Q: How can a small protein hold on to a site that combines an exposed strand, whose backbone needs hydrogen-bond partners, with a greasy patch bordered by charges? The target is proteasome assembly chaperone 4 from Anoplura, possibly just one domain of it.

Target: MDFNKEEIKINPSTIGVYTFTTNVAERQIKFEVLKFKDSIFVWIGEKHMRVFNDLSLSTLFPKTMEPIGTKIMGDQTNLTSSNIANKLSKKLSKPVYVSFNLVDDRLTVAVVNSKLAEEIKNNPQFF

Starting minibinder: MSEALSRREVELMLDYIVRNSRDPEKARERVEEIRRTIDYIRDHEDLFGESAPSLVNQLLFILAYLFVPGQNGDDGKPYYLEVVPAD

Folding the sequences together gives this model.
Amino acid sequence: MDFNKEEIKINPSTIGVYTFTTNVAERQIKFEVLKFKDSIFVWIGEKHMRVFNDLSLSTLFPKTMEPIGTKIMGDQTNLTSSNIANKLSKKLSKPVYVSFNLVDDRLTVAVVNSKLAEEIKNNPQFF
Amino acid sequence: MSEALSRREVELMLDYIVRNSRDPEKARERVEEIRRTIDYIRDHEDLFGESAPSLVNQLLFILAYLFVPGQNGDDGKPYYLEVVPAD
Repeated sequence: MDFNKEEIKINPSTIGVYTFTTNVAERQIKFEVLKFKDSIFVWIGEKHMRVFNDLSLSTLFPKTMEPIGTKIMGDQTNLTSSNIANKLSKKLSKPVYVSFNLVDDRLTVAVVNSKLAEEIKNNPQFF
Repeated sequence: MSEALSRREVELMLDYIVRNSRDPEKARERVEEIRRTIDYIRDHEDLFGESAPSLVNQLLFILAYLFVPGQNGDDGKPYYLEVVPAD
């Protein structure tokens, strides 16, 4: 079992990080996108407040290509990150993780969804 | 394609993430929530198929990215964790 002791090695990855911001009123919202080989992760939060209180994953059913979102971590009654992940997964035809770390109101969510759509349109290589 | 991690390898990575977090108490809480998902994925390969190892590795990558400071490499790319034999 332990004749080969194990340790953690830290390696640089080939995964790039794409970041961008938008504003809702006077609040600055930051997005951080990690592009994996066949999926993406999107962190969404206030600029300068790097918190991690929420994570959802959306995957696509192989035959129907319908998204199904699952809350992995955080408040199970808050569906915002699952809904964003479902929209992105359907648009990008791949699994999407979303971490949504903002005060959850309609204007903020609308701006977030609009900015994501804009960035996917204009900079698709990062998605 | 990522190779499947053993239960021991996952535990070593999660322990590393907690111990090296800026806020180990918060990291431990979040790791416990995600551990249940990792276990579920491993226990239901019939549902996740060939994607199961990749999903587990991605969750561990995300946890490290979120909780361990200094996770950007020389070219601005994040680090990944690997279990290796000790020298």

A: The binder pairs its strand with the target's, around E7 to N11, and lays helix 3 across target L34, F36, F41, F52 and Y97. Every structure here is predicted, and each outcome is computed from those models rather than measured. Each mutant is compared with the reference, the best design so far, and swaps always name binder residues.

Q: What does L66->I do? That helix 3 leucine rests against target F52.

A: The mutant ranks higher and becomes the reference. Isoleucine touches the same F52, so the contacts don't explain the gain, though a subtle difference in fit might.

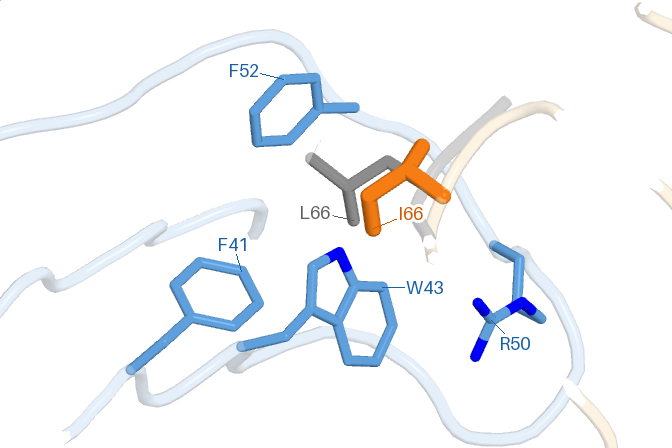
L66->I beside target F41, W43, R50 and F52, with the old side chain gray, the new one orange and target residues blue. These views use one predicted model apiece and draw its polar contacts as dashes; the text counts only contacts that most of the models share.

Q: And Y79->M, where the strand's tyrosine lies against target I10, N11 and P12?

A: It is predicted to be tolerated, and the reference stays. Methionine covers the same residues, suggesting that this packing needs no aromatic ring.

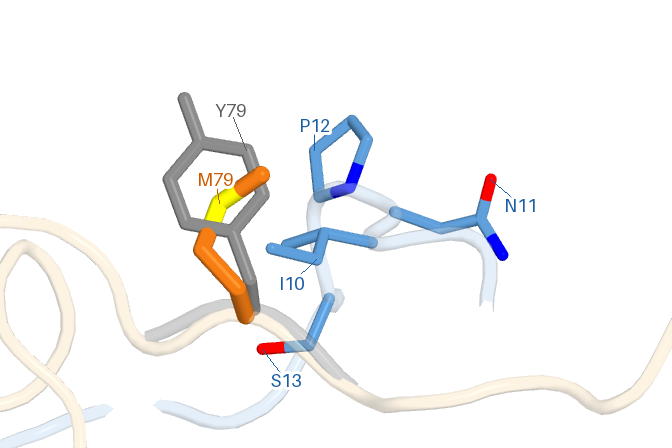
Y79->M with target I10, N11, P12 and S13.

Q: P78->S/A86->Q alters the loops flanking the strand. The proline hydrogen-bonds to target S13 and touches I15 and V17; the alanine pairs with the target's K5 backbone and contacts K5 to E7. What happens?

A: Predicted affinity is about the same. Serine trades the packing for a hydrogen bond to the target's I15 backbone, glutamine bonds to target E7, and binder G76 pairs with target V17. Both swapped positions keep their backbone pairing, which may matter more than their side chains.

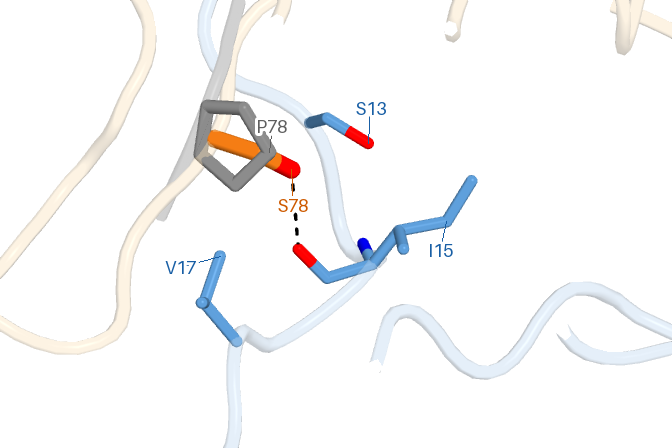
P78->S with target S13, I15 and V17.

Q: What about Y16->L/R30->M? The helix 1 tyrosine covers target I8 and I10. The helix 2 arginine lies against target F52 and M73, hydrogen-bonding to N53 and the F52 backbone.

A: This mutant is predicted to bind far worse and is dropped. Leucine reaches I8 but not I10, and methionine keeps the packing but cannot supply arginine's hydrogen bonds. Binder K26 picks up target N53, while binder I34 leaves target M73 and binder R22 sits near the like-charged target R50. Lost coverage and lost polar contacts are both plausible causes, and neither swap can be blamed alone.

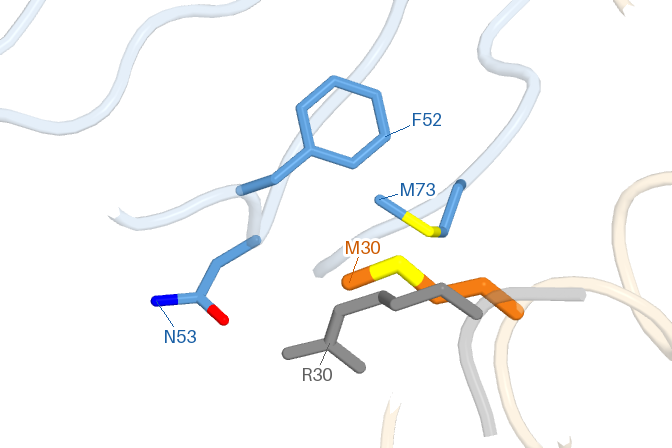
R30->M with target F52, N53 and M73.

Q: Q58, in helix 3, touches target F36 and Y97 and hydrogen-bonds to S39 and Y97. How does Q58->D fare?

A: Its rank is essentially unchanged. The shorter aspartate keeps F36 and S39 but lets go of Y97, so that link appears dispensable here.

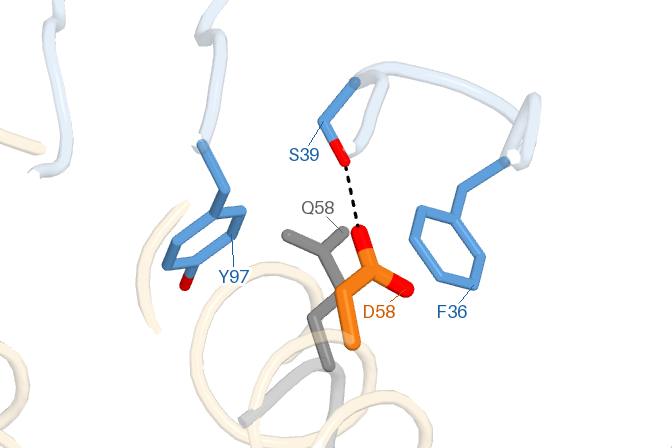
Q58->D with target F36, S39 and Y97.

Q: Consider R8->K/E82->S. The helix 1 arginine touches target F3 and forms a salt bridge with E6; the strand's glutamate pairs with the target's K9 backbone and hydrogen-bonds to N11.

A: The modelled interaction holds steady. Lysine only grazes E6, serine keeps both of glutamate's partners, and binder Y80 gains a backbone hydrogen bond to target N11. The salt bridge may contribute little, as is common for exposed ion pairs.

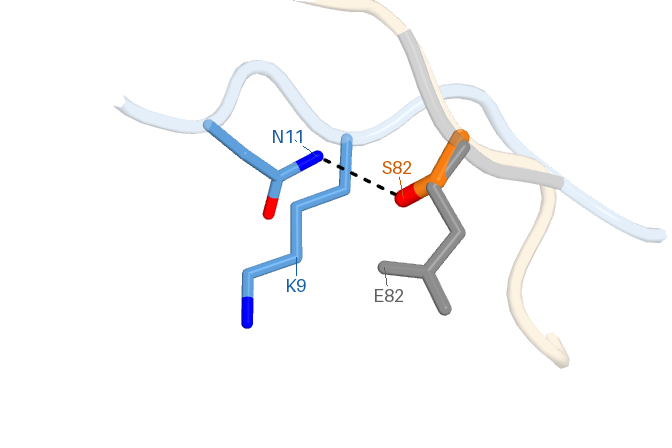
E82->S with target K9 and N11.

Q: What comes of Y65->R/I66->F in helix 3? The tyrosine contacts target V17, L34 and F41 and hydrogen-bonds to E32, while the isoleucine touches F52.

A: The pair ranks level with the reference. Arginine forms a salt bridge with target E32 and keeps L34, but loses V17 and F41 and approaches the positive R50. Phenylalanine spreads over target F41, W43, R50 and F52. Elsewhere, new packing appears while binder R30 and P78 lose hydrogen bonds, so gains and losses may cancel.

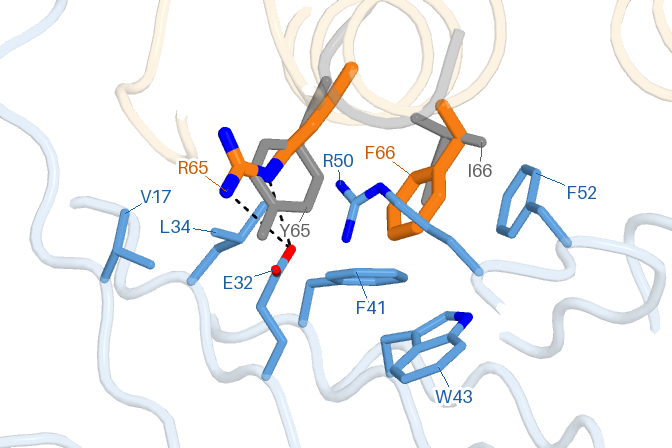
Y65->R/I66->F with target V17, E32, L34, F41, W43, R50 and F52.

Q: How about P78->V, replacing the loop proline that bonds to target S13 and lies on I15 and V17?

A: It is predicted to bind about as well. Valine keeps S13 and packs against target I15 and G16. Unlike proline, it has a backbone NH to donate, and it pairs with I15, perhaps offsetting the lost V17 contact and rigidity.

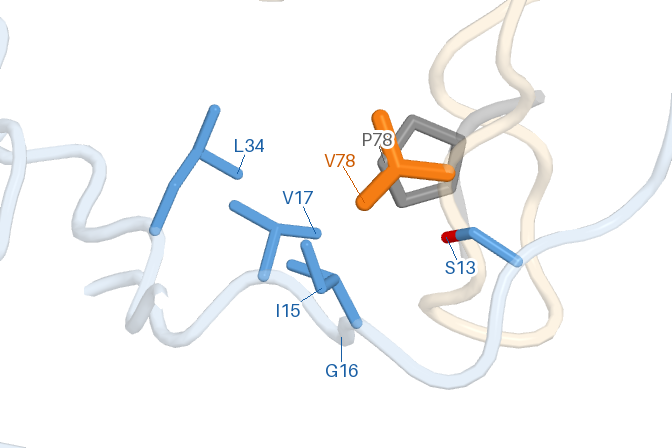
P78->V with target S13, I15, G16, V17 and L34.

Q: The loop residue Q71 only brushes target I10. What does Q71->L bring?

A: There is no appreciable change in rank. Leucine does settle against I10, a good chemical match, but the contact may be too peripheral to count.

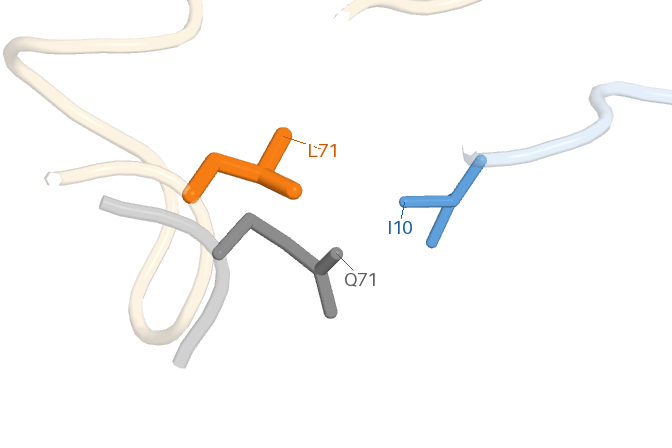
Q71->L with target I10.

Q: And Y80->F? This strand tyrosine pairs with the target's N11 backbone and lies along N11, P12 and S13.

A: The swap is predicted to be tolerated. Phenylalanine preserves all those contacts, so the hydroxyl seems unnecessary.

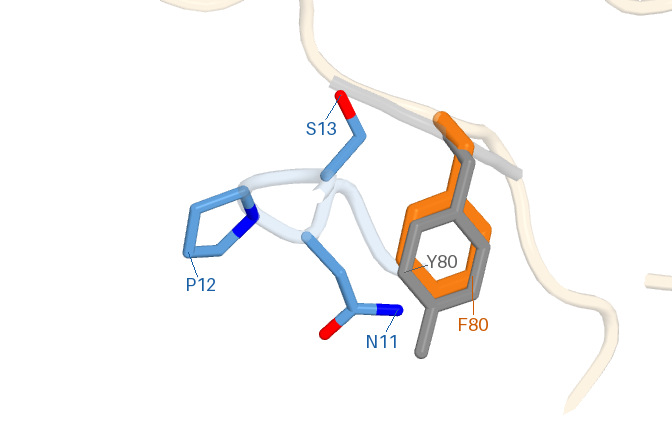
Y80->F with target N11, P12 and S13.

Q: R8->L takes the charge from the arginine that touches target F3 and bridges to E6. What follows?

A: Predicted affinity hardly moves. Leucine makes only glancing contact with E6, and with the arginine changed alone, this is more direct evidence that the salt bridge is optional.

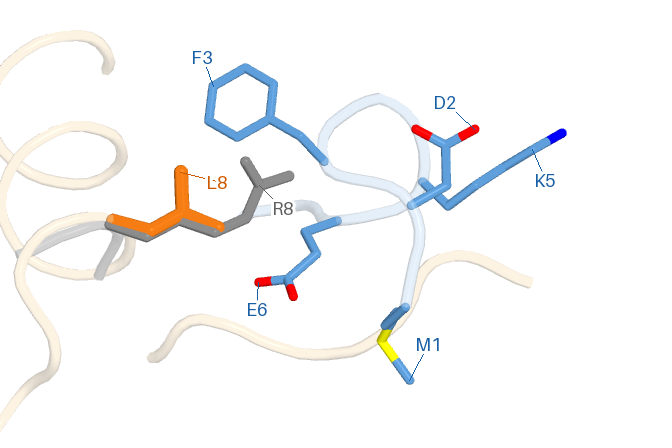
R8->L with target M1, D2, F3, K5 and E6.

Q: What of E82->Q, at the glutamate bonded to target N11 and the K9 backbone?

A: The mutant ranks alongside the reference. Glutamine keeps both interactions, as serine does, so the negative charge appears unimportant.

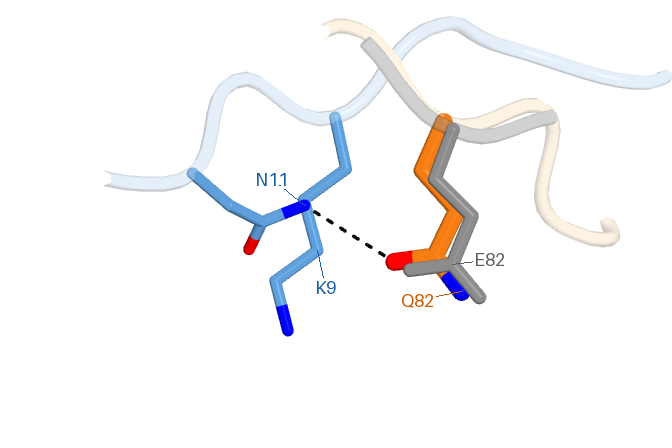
E82->Q with target K9 and N11.

Q: In helix 2, E33 lies against target M73 and hydrogen-bonds to the G74 backbone. How does E33->F do?

A: The modelled interaction is neither stronger nor weaker. The ring rests on M73, but the G74 bond goes and binder I34 loses M73. Aromatic rings suit methionine, which may just cover those losses.

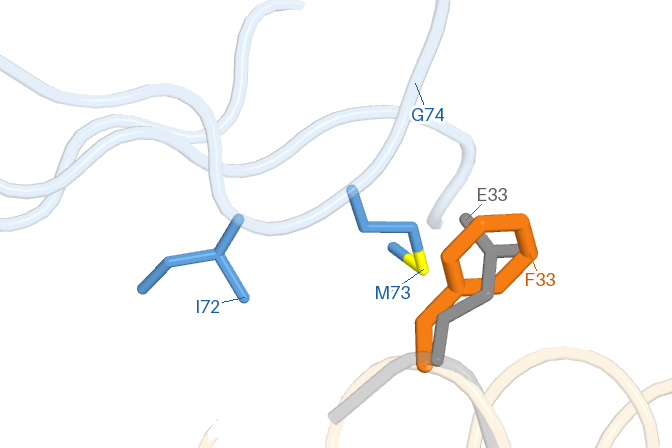
E33->F with target I72, M73 and G74.

Q: And E33->P/L55->R? The glutamate again starts with target M73 and G74, while binder L55, in helix 3, has a backbone hydrogen bond with target Y97.

A: The combination is predicted to be advantageous and becomes the reference. Proline keeps M73 without the G74 bond. Arginine gives up Y97, forms a salt bridge with target D38 and packs against P95. Binder Q58 also bonds to D38, and binder I34 shifts from target M73 to target L55. Engaging the acidic loop is a plausible reason, but proline may also reshape helix 2, so neither swap earns sole credit.

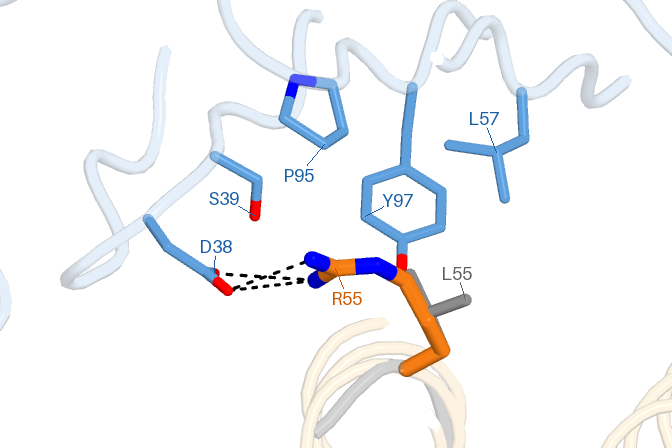
L55->R with target D38, S39, L57, P95 and Y97.

Q: On this reference, what does I66->F do by itself, where isoleucine touches target F52?

A: Predicted affinity stays about level. The ring adds target F41, W43 and R50, but binder R30 and I34 lose F52, I34 also loses target L55, and binder E9 nears the like-charged target E6. The extra bulk may displace as much packing as it adds.

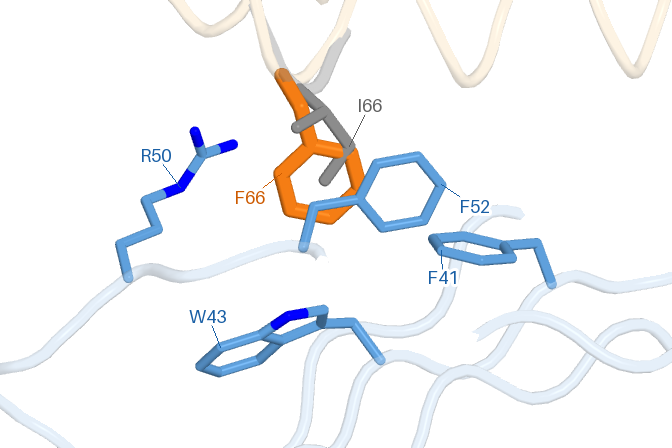
I66->F with target F41, W43, R50 and F52.

Q: And S2->D/I66->F? The serine, at the binder's tip, has no lasting target contact, and the isoleucine sits on target F52.

A: This mutant ranks much the same. Aspartate finds no steady partner either. Phenylalanine makes its wider contacts, while binder R30 and I34 again lose F52 and binder Y16 loses target I10, suggesting a similar trade.

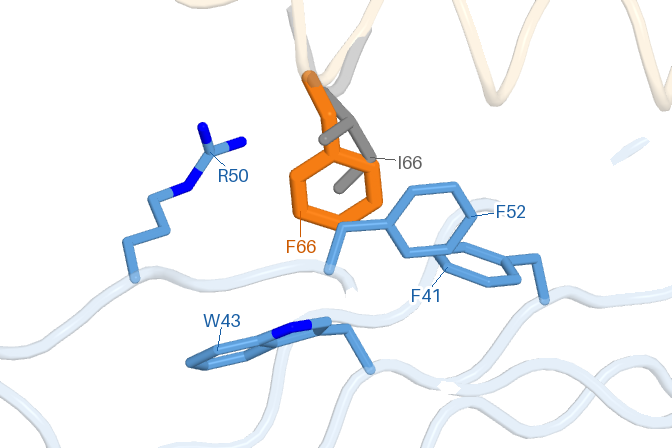
I66->F, from the S2->D/I66->F mutant, with target F41, W43, R50 and F52.

Q: What about S51->Q/P78->V? The helix 3 serine makes no consistent contact, and the proline meets target S13, I15 and V17.

A: Both together are predicted to be tolerated, leaving the reference in place. Glutamine only skims target D38, valine again pairs with I15 and trades V17 for G16, and binder I66 gains a backbone hydrogen bond to target R50. These adjustments seem too small to matter.

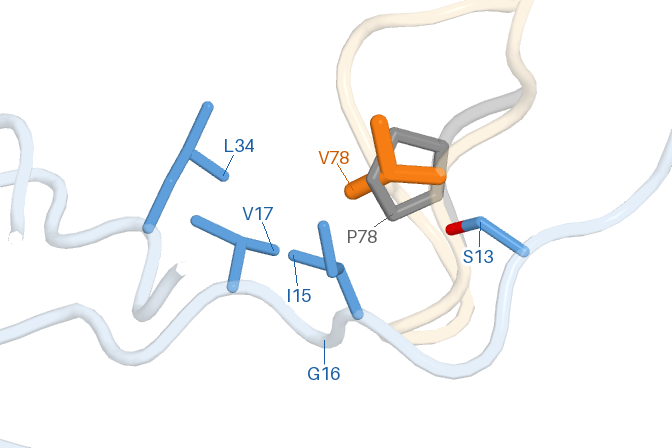
P78->V with target S13, I15, G16, V17 and L34.

Q: Which design comes out best overall?

A: The one carrying E33->P/L55->R/L66->I. It ranks far higher than the start, and its interface is predicted with confidence.

Final design: MSEALSRREVELMLDYIVRNSRDPEKARERVEPIRRTIDYIRDHEDLFGESAPSRVNQLLFILAYIFVPGQNGDDGKPYYLEVVPAD

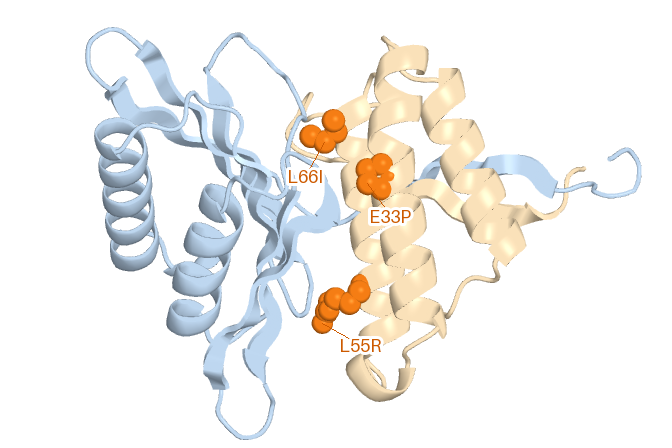
The final complex, with the target pale blue, the binder pale orange and side chains that differ from the start as orange spheres.

Q: What does this target want from a binder?

A: The predictions favor backbone pairing along target K5 to S13, supplied by binder positions 78, 80, 82, 84 and 86. Side chains there look flexible, with nonpolar packing sufficient at 79 and 80 and several polar residues accepted at 82.

Across the greasy patch, the models place hydrophobic binder L59, F61, I62 and F67, none of them varied, with Y65 reaching target E32. Position 66 favors isoleucine over leucine, and phenylalanine offers no further predicted gain. At the rim, they favor arginine at binder 55, facing target D38, together with proline at 33, beside a polar residue at 58.

The main thing to avoid is replacing binder Y16 and R30 together with leucine and methionine. The safer predicted choice keeps an aromatic over target I8 and I10 and a long hydrogen-bond donor at target F52 and N53. Extra contacts alone, especially at the edges, do not ensure higher predicted affinity.